A single leucine, set in a helix of the Caenorhabditis elegans F-box associated domain-containing protein sdz-33, is where CDR1 and CDR2 of a 119-residue nanobody meet on their target.

Target sequence: MATVPFPILCLPDFVLQKSLKLMGVVEHLCLSILSKNIKQLIATLKGYPKCFSFKFVPFTSLTVVGERFKHFSFRFDIDESSQNANLRSYTDEGTYITLTVPGFTVKHWIEHVAYVLCRNNSIKLVLWEPNIDEVYEIVKDMRTVEVVIVSSEIQSCHLLKLFPSLRYLGVYKAPISAQILTYNLLHLEVKTKVTLNDILISNCSNFSISGNDVSDKELNFFMRSWIKGSNPRLTKFYIRNSLRVRDPYLETVLFQNIDYIETHKKIYWRTFEISRPDGTKADVMWDPLYNSYFNMTVQH

Starting nanobody: QVQLVESGGGLVQPGGSLRLSCAASGFTFSHSIMTWVRQAPGKGPEWIAVISSGLTFMRVDSTKGRFTISRDNAKNTLYLQMTSLKPEDTALYYCAKGIPYLQHLMDYRGPGTQVTVSS

In silico complex, binder last:
């Protein structure tokens, strides 16, 4: 006999759904642990357009990304003896709520939040010196779409064995290995040191680099290598430099021994077209004023 | 008839502890979601803690973990254990049947028990 929230005794599901649509993430999560029927109703709503992210260390936390880039962060308070976890919402308002479900571990909370709030059972992992086997045991039943390694020397073989369908990988502070560089990623984002050789051996489709000093001579070598057939899966290569004014890339150095067509010339960006002998074309663009970025996009 | 009767309030010194009780009758207590609410003089009601029939609960941080909600379904009784009490906890405390976020689902409350924290 399912009586509880039936208060709803007097209200059809349509009226309750209207009330729920006026509520935010924190209210939905709170109500979902109080009533099985309300949990199911919330799970049928549109949900949020992006999957949530799971951060491990310095404390285990869960972030849900809402509309208009609004973030809702939840911290786990874990009882070491039982491994039961309370979920605690922390916001900028200085008020928060502690949620307790008997017997819930971190894994139970992640599954619950994904069921209630996320449409595609996807998770982003943010790893900061994790026990990777422990993380895997928590998330193995979820569709992991991206991993960000912040500040750890994770063994590349182990990571890839645990997440063989990995498509997006960010490496922010840890050294990057040849195994990761050569893996068939959809997107590789790097905020750690990479060399020209690292770029040349990479096998990802989209390669984003931040916080590196890649010279116009190195980019020239990369583009000449690409024209000769290197990086065959590459569709986008992007470098983000700091916003401080630096010497701009010199067109004469950048395109030395490269046939090109300038397609756009503005103060804030210049656009060029280069080609492989088979007719495959790429658009090359950078910021000549602030030297804040370089981009190469392969045309399809 | 639905009836909720609170007890256990009183005068207590700062840092003290109290355990509030709410005796319930006239409905299936074990299947109901129960809420503790407090109301300080001249202020609006503030819900503090909610407990489900499955012993799932939540609480607001304004109590900073000092208050614990519990229930005894065999005795049809709801409890609020308060510790490290402060003068700002002075209020009328009452129990309610229902959920605070869905006002149309919070359909009955008791008369309350006064808690006064002063030296």
């Amino acid at each position: 006999m399912a009586t509880v929230p039936f208060p709803i005794l007097c209200l059809p599901d349509f009226v309750l759904q209207k009330s729920l649509k006026l509520m935010g993430v924190v209210e939905h999560l709170c109500l979902s642990i109080l009533s099985k029927n309300i949990k199911q109703l919330i799970a049928t709503l549109k949900g949020y357009p992006k999957c949530f992210s799971f951060k491990f260390v310095p404390f285990t936390s869960l972030t849900v990304v809402g509309e208009r880039f609004k973030h809702f962060s939840f911290r786990f308070d874990i009882d070491e003896s039982s491994q039961n976890a309370n979920l605690r919402s922390y916001t900028d308002e200085g008020t928060y709520i502690t949620l307790t479900v008997p017997g819930f571990t971190v894994k139970h909370w992640i599954e619950h939040v994904a069921y209630v709030l996320c449409r595609n059972n996807s998770i982003k992992l943010v790893l900061w010196e994790p026990n990777i086997d422990e993380v895997y045991e928590i998330v193995k039943d979820m569709r992991t779409v991206e991993v960000v390694i912040v500040s750890s020397e994770i063994q590349s073989c182990h990571l890839l064995k645990l997440f063989p369908s990995l498509r997006y990988l960010g490496v922010y502070k840890a050294p990057i290995s040849a195994q990761i560089l050569t893996y068939n990623l959809l997107h590789l984002e790097v905020k750690t040191k990479v060399t020209l050789n690292d770029i040349l051996i990479s096998n990802c489709s989209n390669f984003s680099i931040s916080g590196n000093d890649v010279s116009d001579k190195e980019l020239n070598f990369f583009m000449r290598s690409w024209i000769k057939g290197s990086n065959p899966r590459l569709t986008k290569f992007y470098i983000r430099n700091s916003l401080r004014v630096r010497d701009p890339y010199l067109e004469t150095v950048l395109f030395q021994n490269i046939d090109y067509i300038e397609t756009h010339k503005k103060i804030y960006w210049r656009t060029f077209e280069i080609s492989r002998p088979d007719g495959t074309k790429a658009d090359v663009m950078w910021d000549p004023l602030y030297n804040s970025y370089f981009n190469m996009t392969v045309q399809h | 008839q639905v009836q909720l009767v609170e007890s256990g309030g009183g005068l207590v010194q700062p840092g003290g502890s109290l355990r509030l009780s709410c005796a319930a009758s006239g409905f299936t207590f074990s299947h109901s979601i129960m809420t503790w609410v407090r109301q300080a003089p001249g202020k609006g009601p503030e819900w503090i803690a909610v407990i489900s029939s499955g012993l799932t609960f939540m609480r607001v941080d304004s109590t900073k973990g000092r208050f614990t909600i519990s229930r005894d379904n065999a005795k049809n009784t709801l409890y609020l254990q308060m510790t490290s009490l402060k003068p700002e906890d002075t209020a009328l405390y009452y129990c309610a049947k229902g959920i605070p976020y869905l006002q149309h689902l919070m359909d009955y409350r008791g008369p309350g028990t006064q808690v006064t924290v002063s030296s």

All structures and effects on binding here are computed, not measured, and reflect how a predicted interface is rated. Numbering is sequential along each chain and follows no antibody scheme.

That leucine is target L34, contacted by binder I33, V50, S52 and M58. On one side, the binder's backbone pairs with a target strand at Y96, T98 and T100. On the other, CDR3 lies across the target's helices. Every substitution is made in the working design, the best binder so far, which is initially the starting nanobody.

## Design 1: F57->D + Y101->M

In CDR2, F57 rests on target T100 and shares a backbone hydrogen bond with it. In CDR3, Y101 lies against target E27, C30 and L31. With both substitutions, binding is expected to stay about level with the working design, which is kept.

The pose shifts: D57 only grazes target T100, M101 retains just target L31, and binder R59 stops packing against target T98. These losses do not explain the level result.

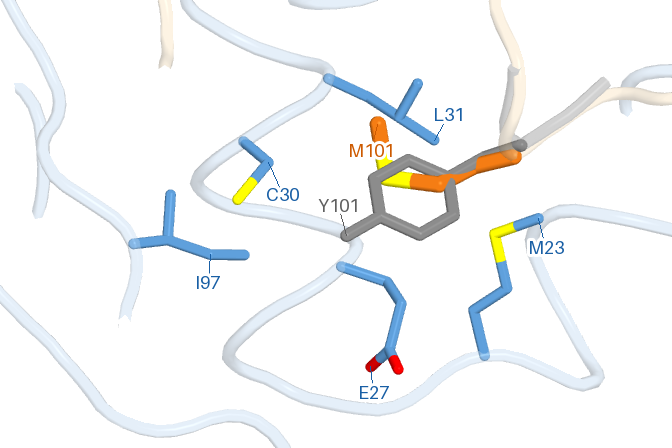
Y101->M is shown near target E27, C30 and L31, with the old side chain gray, the new one orange and target residues blue. Here and below, any dashes link polar atoms that lie close in one sampled model; the text goes by what most predictions agree on, which may be fewer bonds.

## Design 2: L102->H + H104->L

In CDR3, L102 contacts target L16 and M23, while H104 brushes target L11 and S19. The pair is predicted to underperform the working design and is dropped.

No reliable pose emerges. A polar histidine may suit the hydrophobic surroundings of position 102 poorly, but either substitution could be responsible.

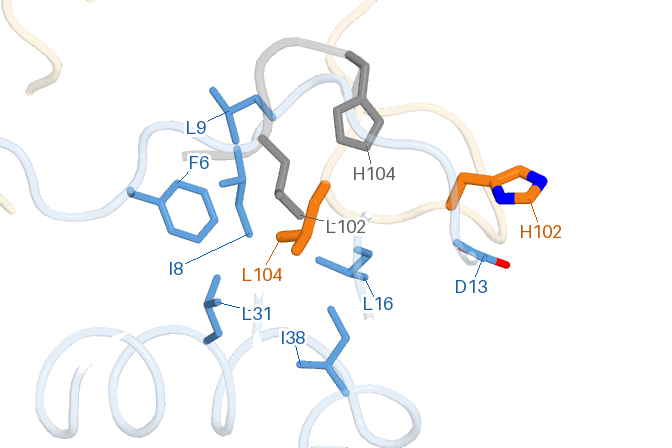
L102->H + H104->L is shown near target I8, L16 and L31, with the old binder overlaid on the new pose.

## Design 3: H31->N

H31, in CDR1, has no lasting contact with the target. Against the working design, H31->N likely ties on predicted binding, and it is not adopted.

N31 is equally unengaged, which probably explains the tie. Elsewhere, binder D61 gains a hydrogen bond to target T98, and binder Y101 loses touch with target C30.

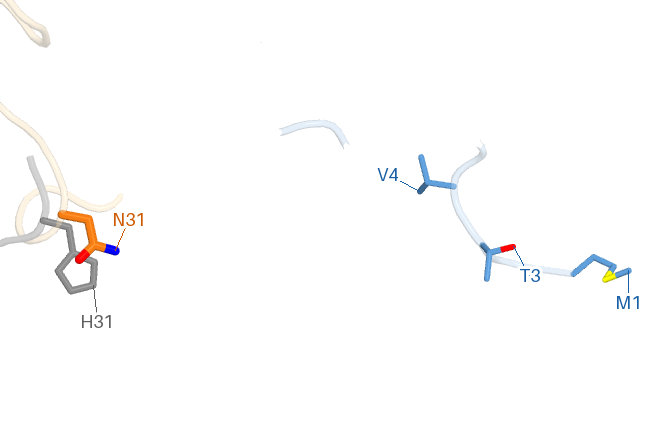
H31->N is shown with target M1, T3 and V4.

## Design 4: H31->S + Y101->W

The unengaged H31 changes together with Y101, whose ring covers target E27, C30 and L31. Given these substitutions, the variant is expected to surpass the working design in binding, and it takes over that role.

W101 keeps target C30 and L31 and trades E27 for M23, while S31 just skims target P5. The larger indole plausibly covers this mostly hydrophobic patch better, although the two substitutions are not tested separately.

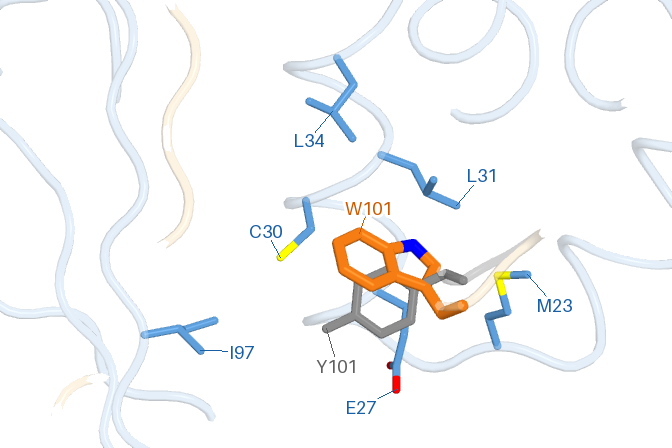
Y101->W is shown among target M23, E27, C30 and L31.

## Design 5: S31->K + W101->Y

Binder S31 lies at the fringe of target P5, and W101 sits on target M23, C30 and L31. After these substitutions, the binder is predicted to hold on far more loosely than the working design, so neither is kept.

The pose is too uncertain to assign contacts. The smaller ring at 101 may lose packing, and the long, charged lysine may add its own cost.

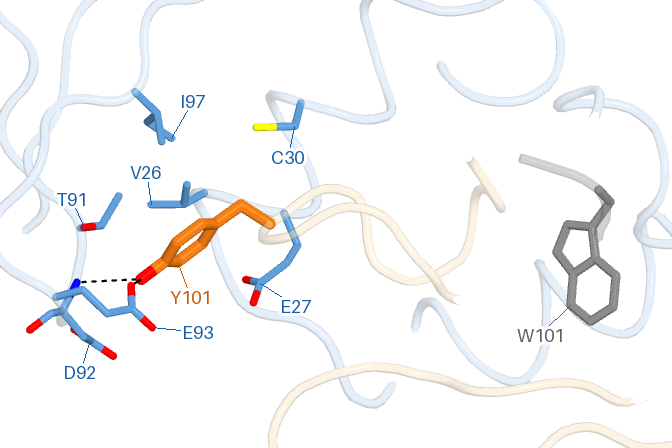
W101->Y is shown near target V26, E27 and C30, with the old binder overlaid on the new pose.

## Design 6: R59->N + W101->Y

In the working design, R59 of CDR2 only brushes target Y96, while W101 covers target M23, C30 and L31. Once both are replaced, binding is expected to fall sharply, and the working design stands.

No dependable pose is found. The return to tyrosine, shared with design 5, is a suspect, though shortening R59 beside the target strand could also matter.

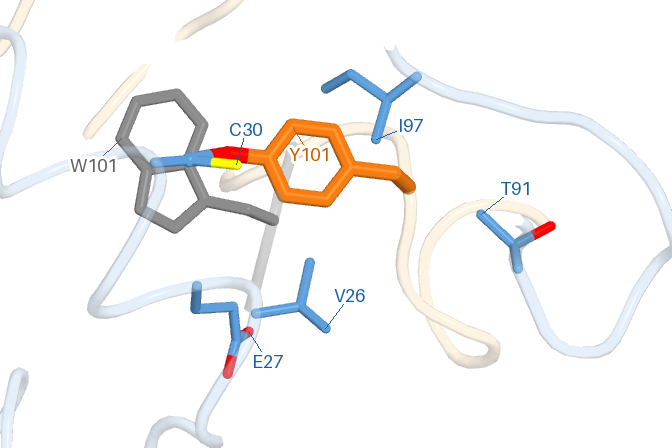
W101->Y is shown with target E27, C30, T91 and I97, with the old binder superimposed on the new pose.

## Design 7: R59->S + W101->Y

Serine now replaces R59, at the edge of target Y96, and tyrosine again replaces the indole on target M23, C30 and L31. This set is predicted to underperform the working design by a wide margin and is set aside.

The binder's placement is again unresolved. Designs 5 to 7 all point toward the loss of tryptophan, but none isolates it, and the starting nanobody does dock with tyrosine there.

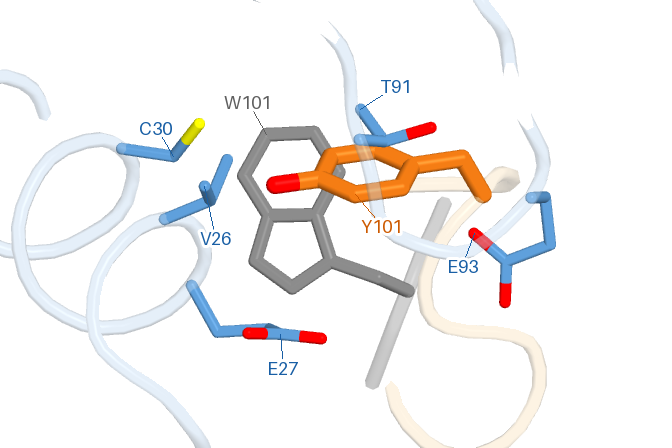
W101->Y is shown near target E27, C30 and E93, with the old binder overlaid on the new pose.

## Design 8: W101->K

Only W101 changes, at its seat on target M23, C30 and L31. Against the working design, W101->K likely loses heavily on predicted binding, so tryptophan stays.

There is no trustworthy pose, but here the loss belongs to one position. Lysine probably cannot replace a broad nonpolar ring and is costly to bury, even with acidic target E27 nearby.

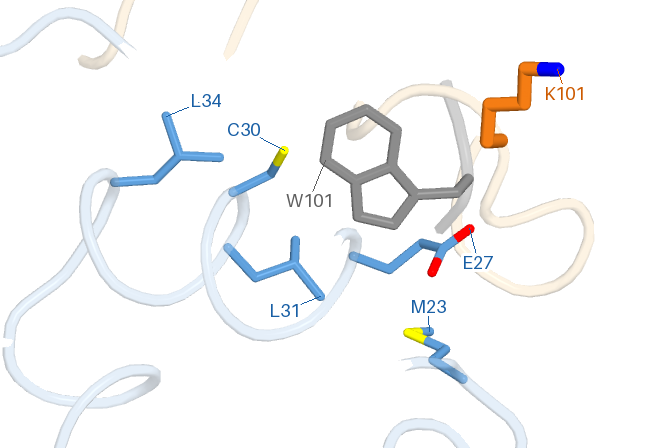
W101->K is shown among target M23, E27, C30, L31 and L34.

## Design 9: T56->S + K97->M

T56 in CDR2 grazes target T100, and K97 at the base of CDR3 grazes target F6 and P7. Given this pair, the variant is expected to far surpass the working design in binding, and both substitutions are carried forward.

The pose shifts. S56 hydrogen-bonds to the backbone of target I33 and nestles against target I33 and V101, while M97 meets target P5. Losing a methyl group may let the hydroxyl approach the backbone, and methionine may suit the nonpolar N-terminal segment better than lysine. Their separate contributions are unknown.

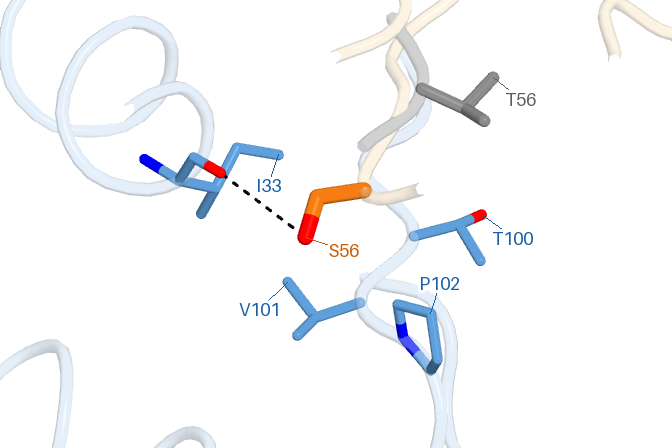
T56->S is shown with target I33, T100, V101 and P102, with the old binder superimposed on the new pose.

## Design 10: F57->N

Binder F57 leans on target T100 and pairs with its backbone. After F57->N, the binder is predicted to hold on about as tightly as the working design, which is retained.

In a shifted pose, N57 only skims target T100 and P102, and binder S56 loses its hydrogen bond and packing. New contacts may compensate: binder V2 meets target V4, binder T28 hydrogen-bonds to target T3, and binder M58 reaches target V101.

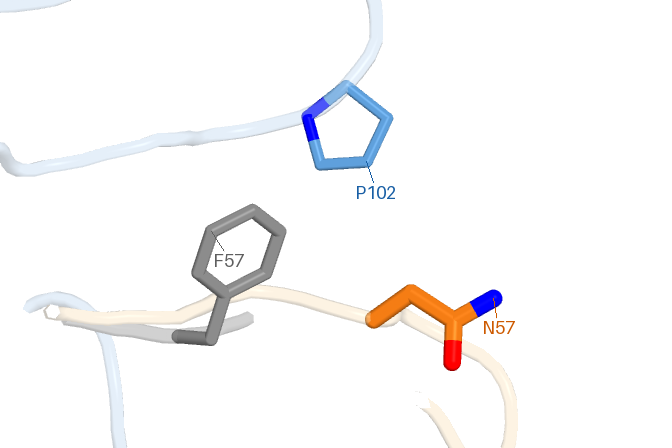
F57->N is shown beside target P102, with the old binder overlaid on the new pose.

## Design 11: F57->T

The same F57, with its packing and backbone bond to target T100, becomes threonine. With this substitution, binding is expected to increase slightly, and the variant becomes the working design.

T57 keeps the backbone bond without the packing. Binder M97 gains target P7, and W101 gains target E27 and T91. Beta-branched threonine favors strand geometry, which may preserve a pairing that the aspartate and asparagine variants lose.

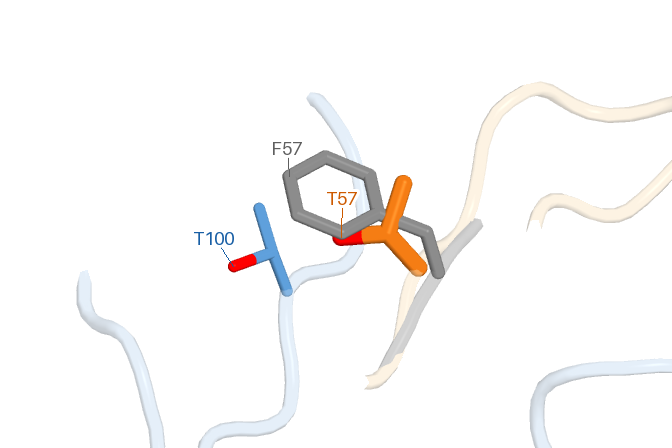
F57->T is shown beside target T100.

## Design 12: F27->I + I33->L

In CDR1, F27 lightly touches target V4, and binder I33 rests on target L34. The pair is predicted to roughly match the working design and is not taken up.

I27 makes no stable contact, while L33 keeps target L34 and adds target L9. Binder V2 and L4 engage target V4 and binder I99 reaches target L9, but binder L102 leaves target I8. These hydrophobic swaps seem to rearrange the interface without improving it.

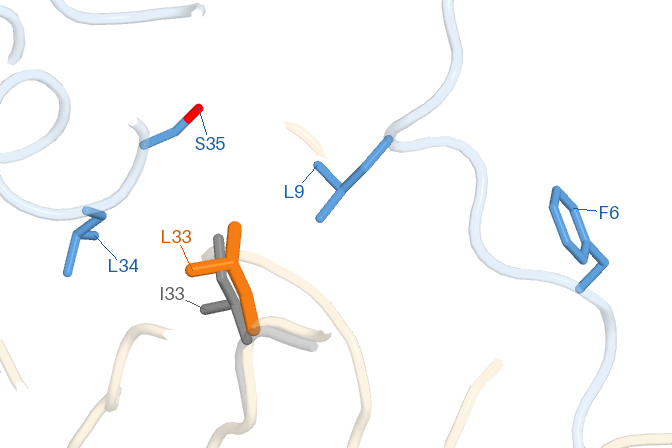
I33->L is shown among target F6, L9, L34 and S35.

## Design 13: S56->M + G98->I

S56 bonds to the backbone of target I33 and contacts target I33 and V101, while G98 in CDR3 has no steady partner. Against the working design, this pair likely loses badly on predicted binding and is discarded.

No clear pose results. Methionine removes the hydroxyl and adds bulk, and isoleucine may distort a loop that relies on glycine's flexibility. Either could account for the loss.

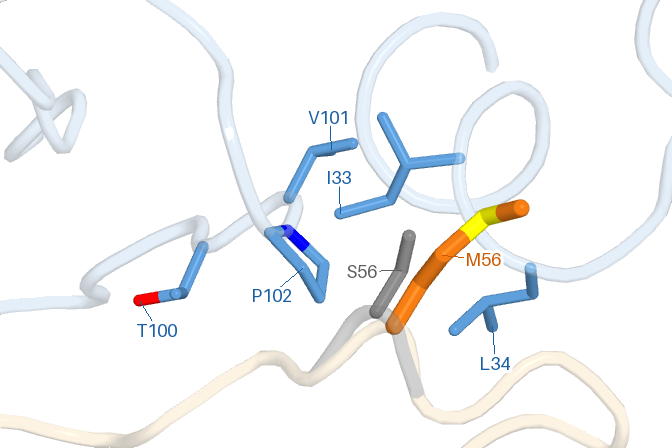
S56->M is shown near target I33, L34 and V101.

## Design 14: I99->L + Q103->W

In CDR3, I99 touches target L31 and Q103 touches target I8. Given both substitutions, the variant is expected to about equal the working design in binding, so nothing changes.

L99 contacts target L31 and L34. W103 hydrogen-bonds to the backbone of target I8 and L9 and spreads over target I8, L9, L11, L16 and I38. Binder M97 moves from target P7 to I8 and L9. Meanwhile binder I33 loses target L34 and binder W47 loses target I97, which may offset the gains.

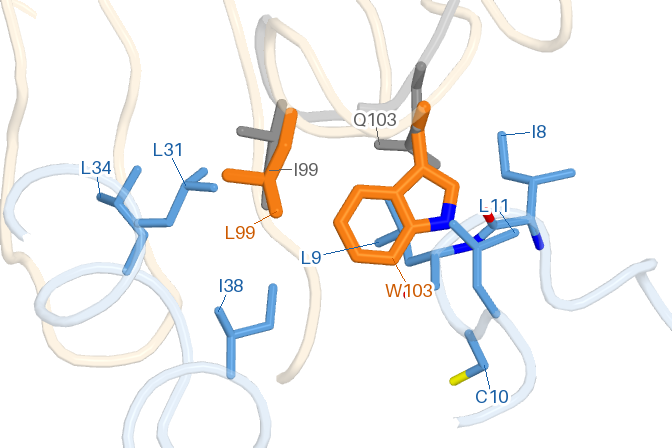
I99->L + Q103->W is shown among target I8, L9, L31, L34 and I38.

## What sdz-33 wants from a binder

The best overall is design 11, carrying H31->S + T56->S + F57->T + K97->M + Y101->W. It ranks far above the start in predicted binding, and its interface is modelled with confidence.

Its sequence: QVQLVESGGGLVQPGGSLRLSCAASGFTFSSSIMTWVRQAPGKGPEWIAVISSGLSTMRVDSTKGRFTISRDNAKNTLYLQMTSLKPEDTALYYCAMGIPWLQHLMDYRGPGTQVTVSS

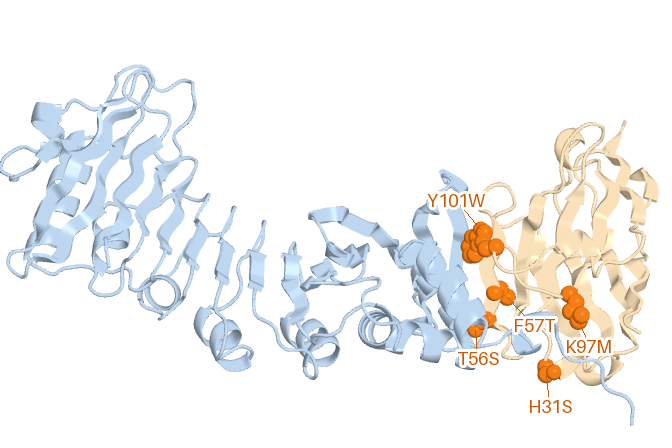
The whole final complex is shown with the target pale blue, the binder pale orange and the side chains that differ from the start as orange spheres.

The predictions favor a binder that pairs with the target's strand and covers its helices with nonpolar side chains. Binder T57, R59 and D61 make backbone bonds to target T100, T98 and Y96, with threonine slightly preferred at 57. Binder I33, V50 and S52 surround target L34. Tryptophan is the favored residue at 101, over target E27, C30, L31 and T91, while binder L102 fills the neighboring hydrophobic patch. A small hydroxyl side chain at 56, facing target I33, and methionine at 97, against target F6 and P7, are favored as a pair.

The predictions disfavor lysine at 101, every tested combination that returns it to tyrosine, and the pairs L102->H + H104->L and S56->M + G98->I. Extra contact around target L9 brings no predicted gain in the designs that achieve it, each of which gives up packing elsewhere.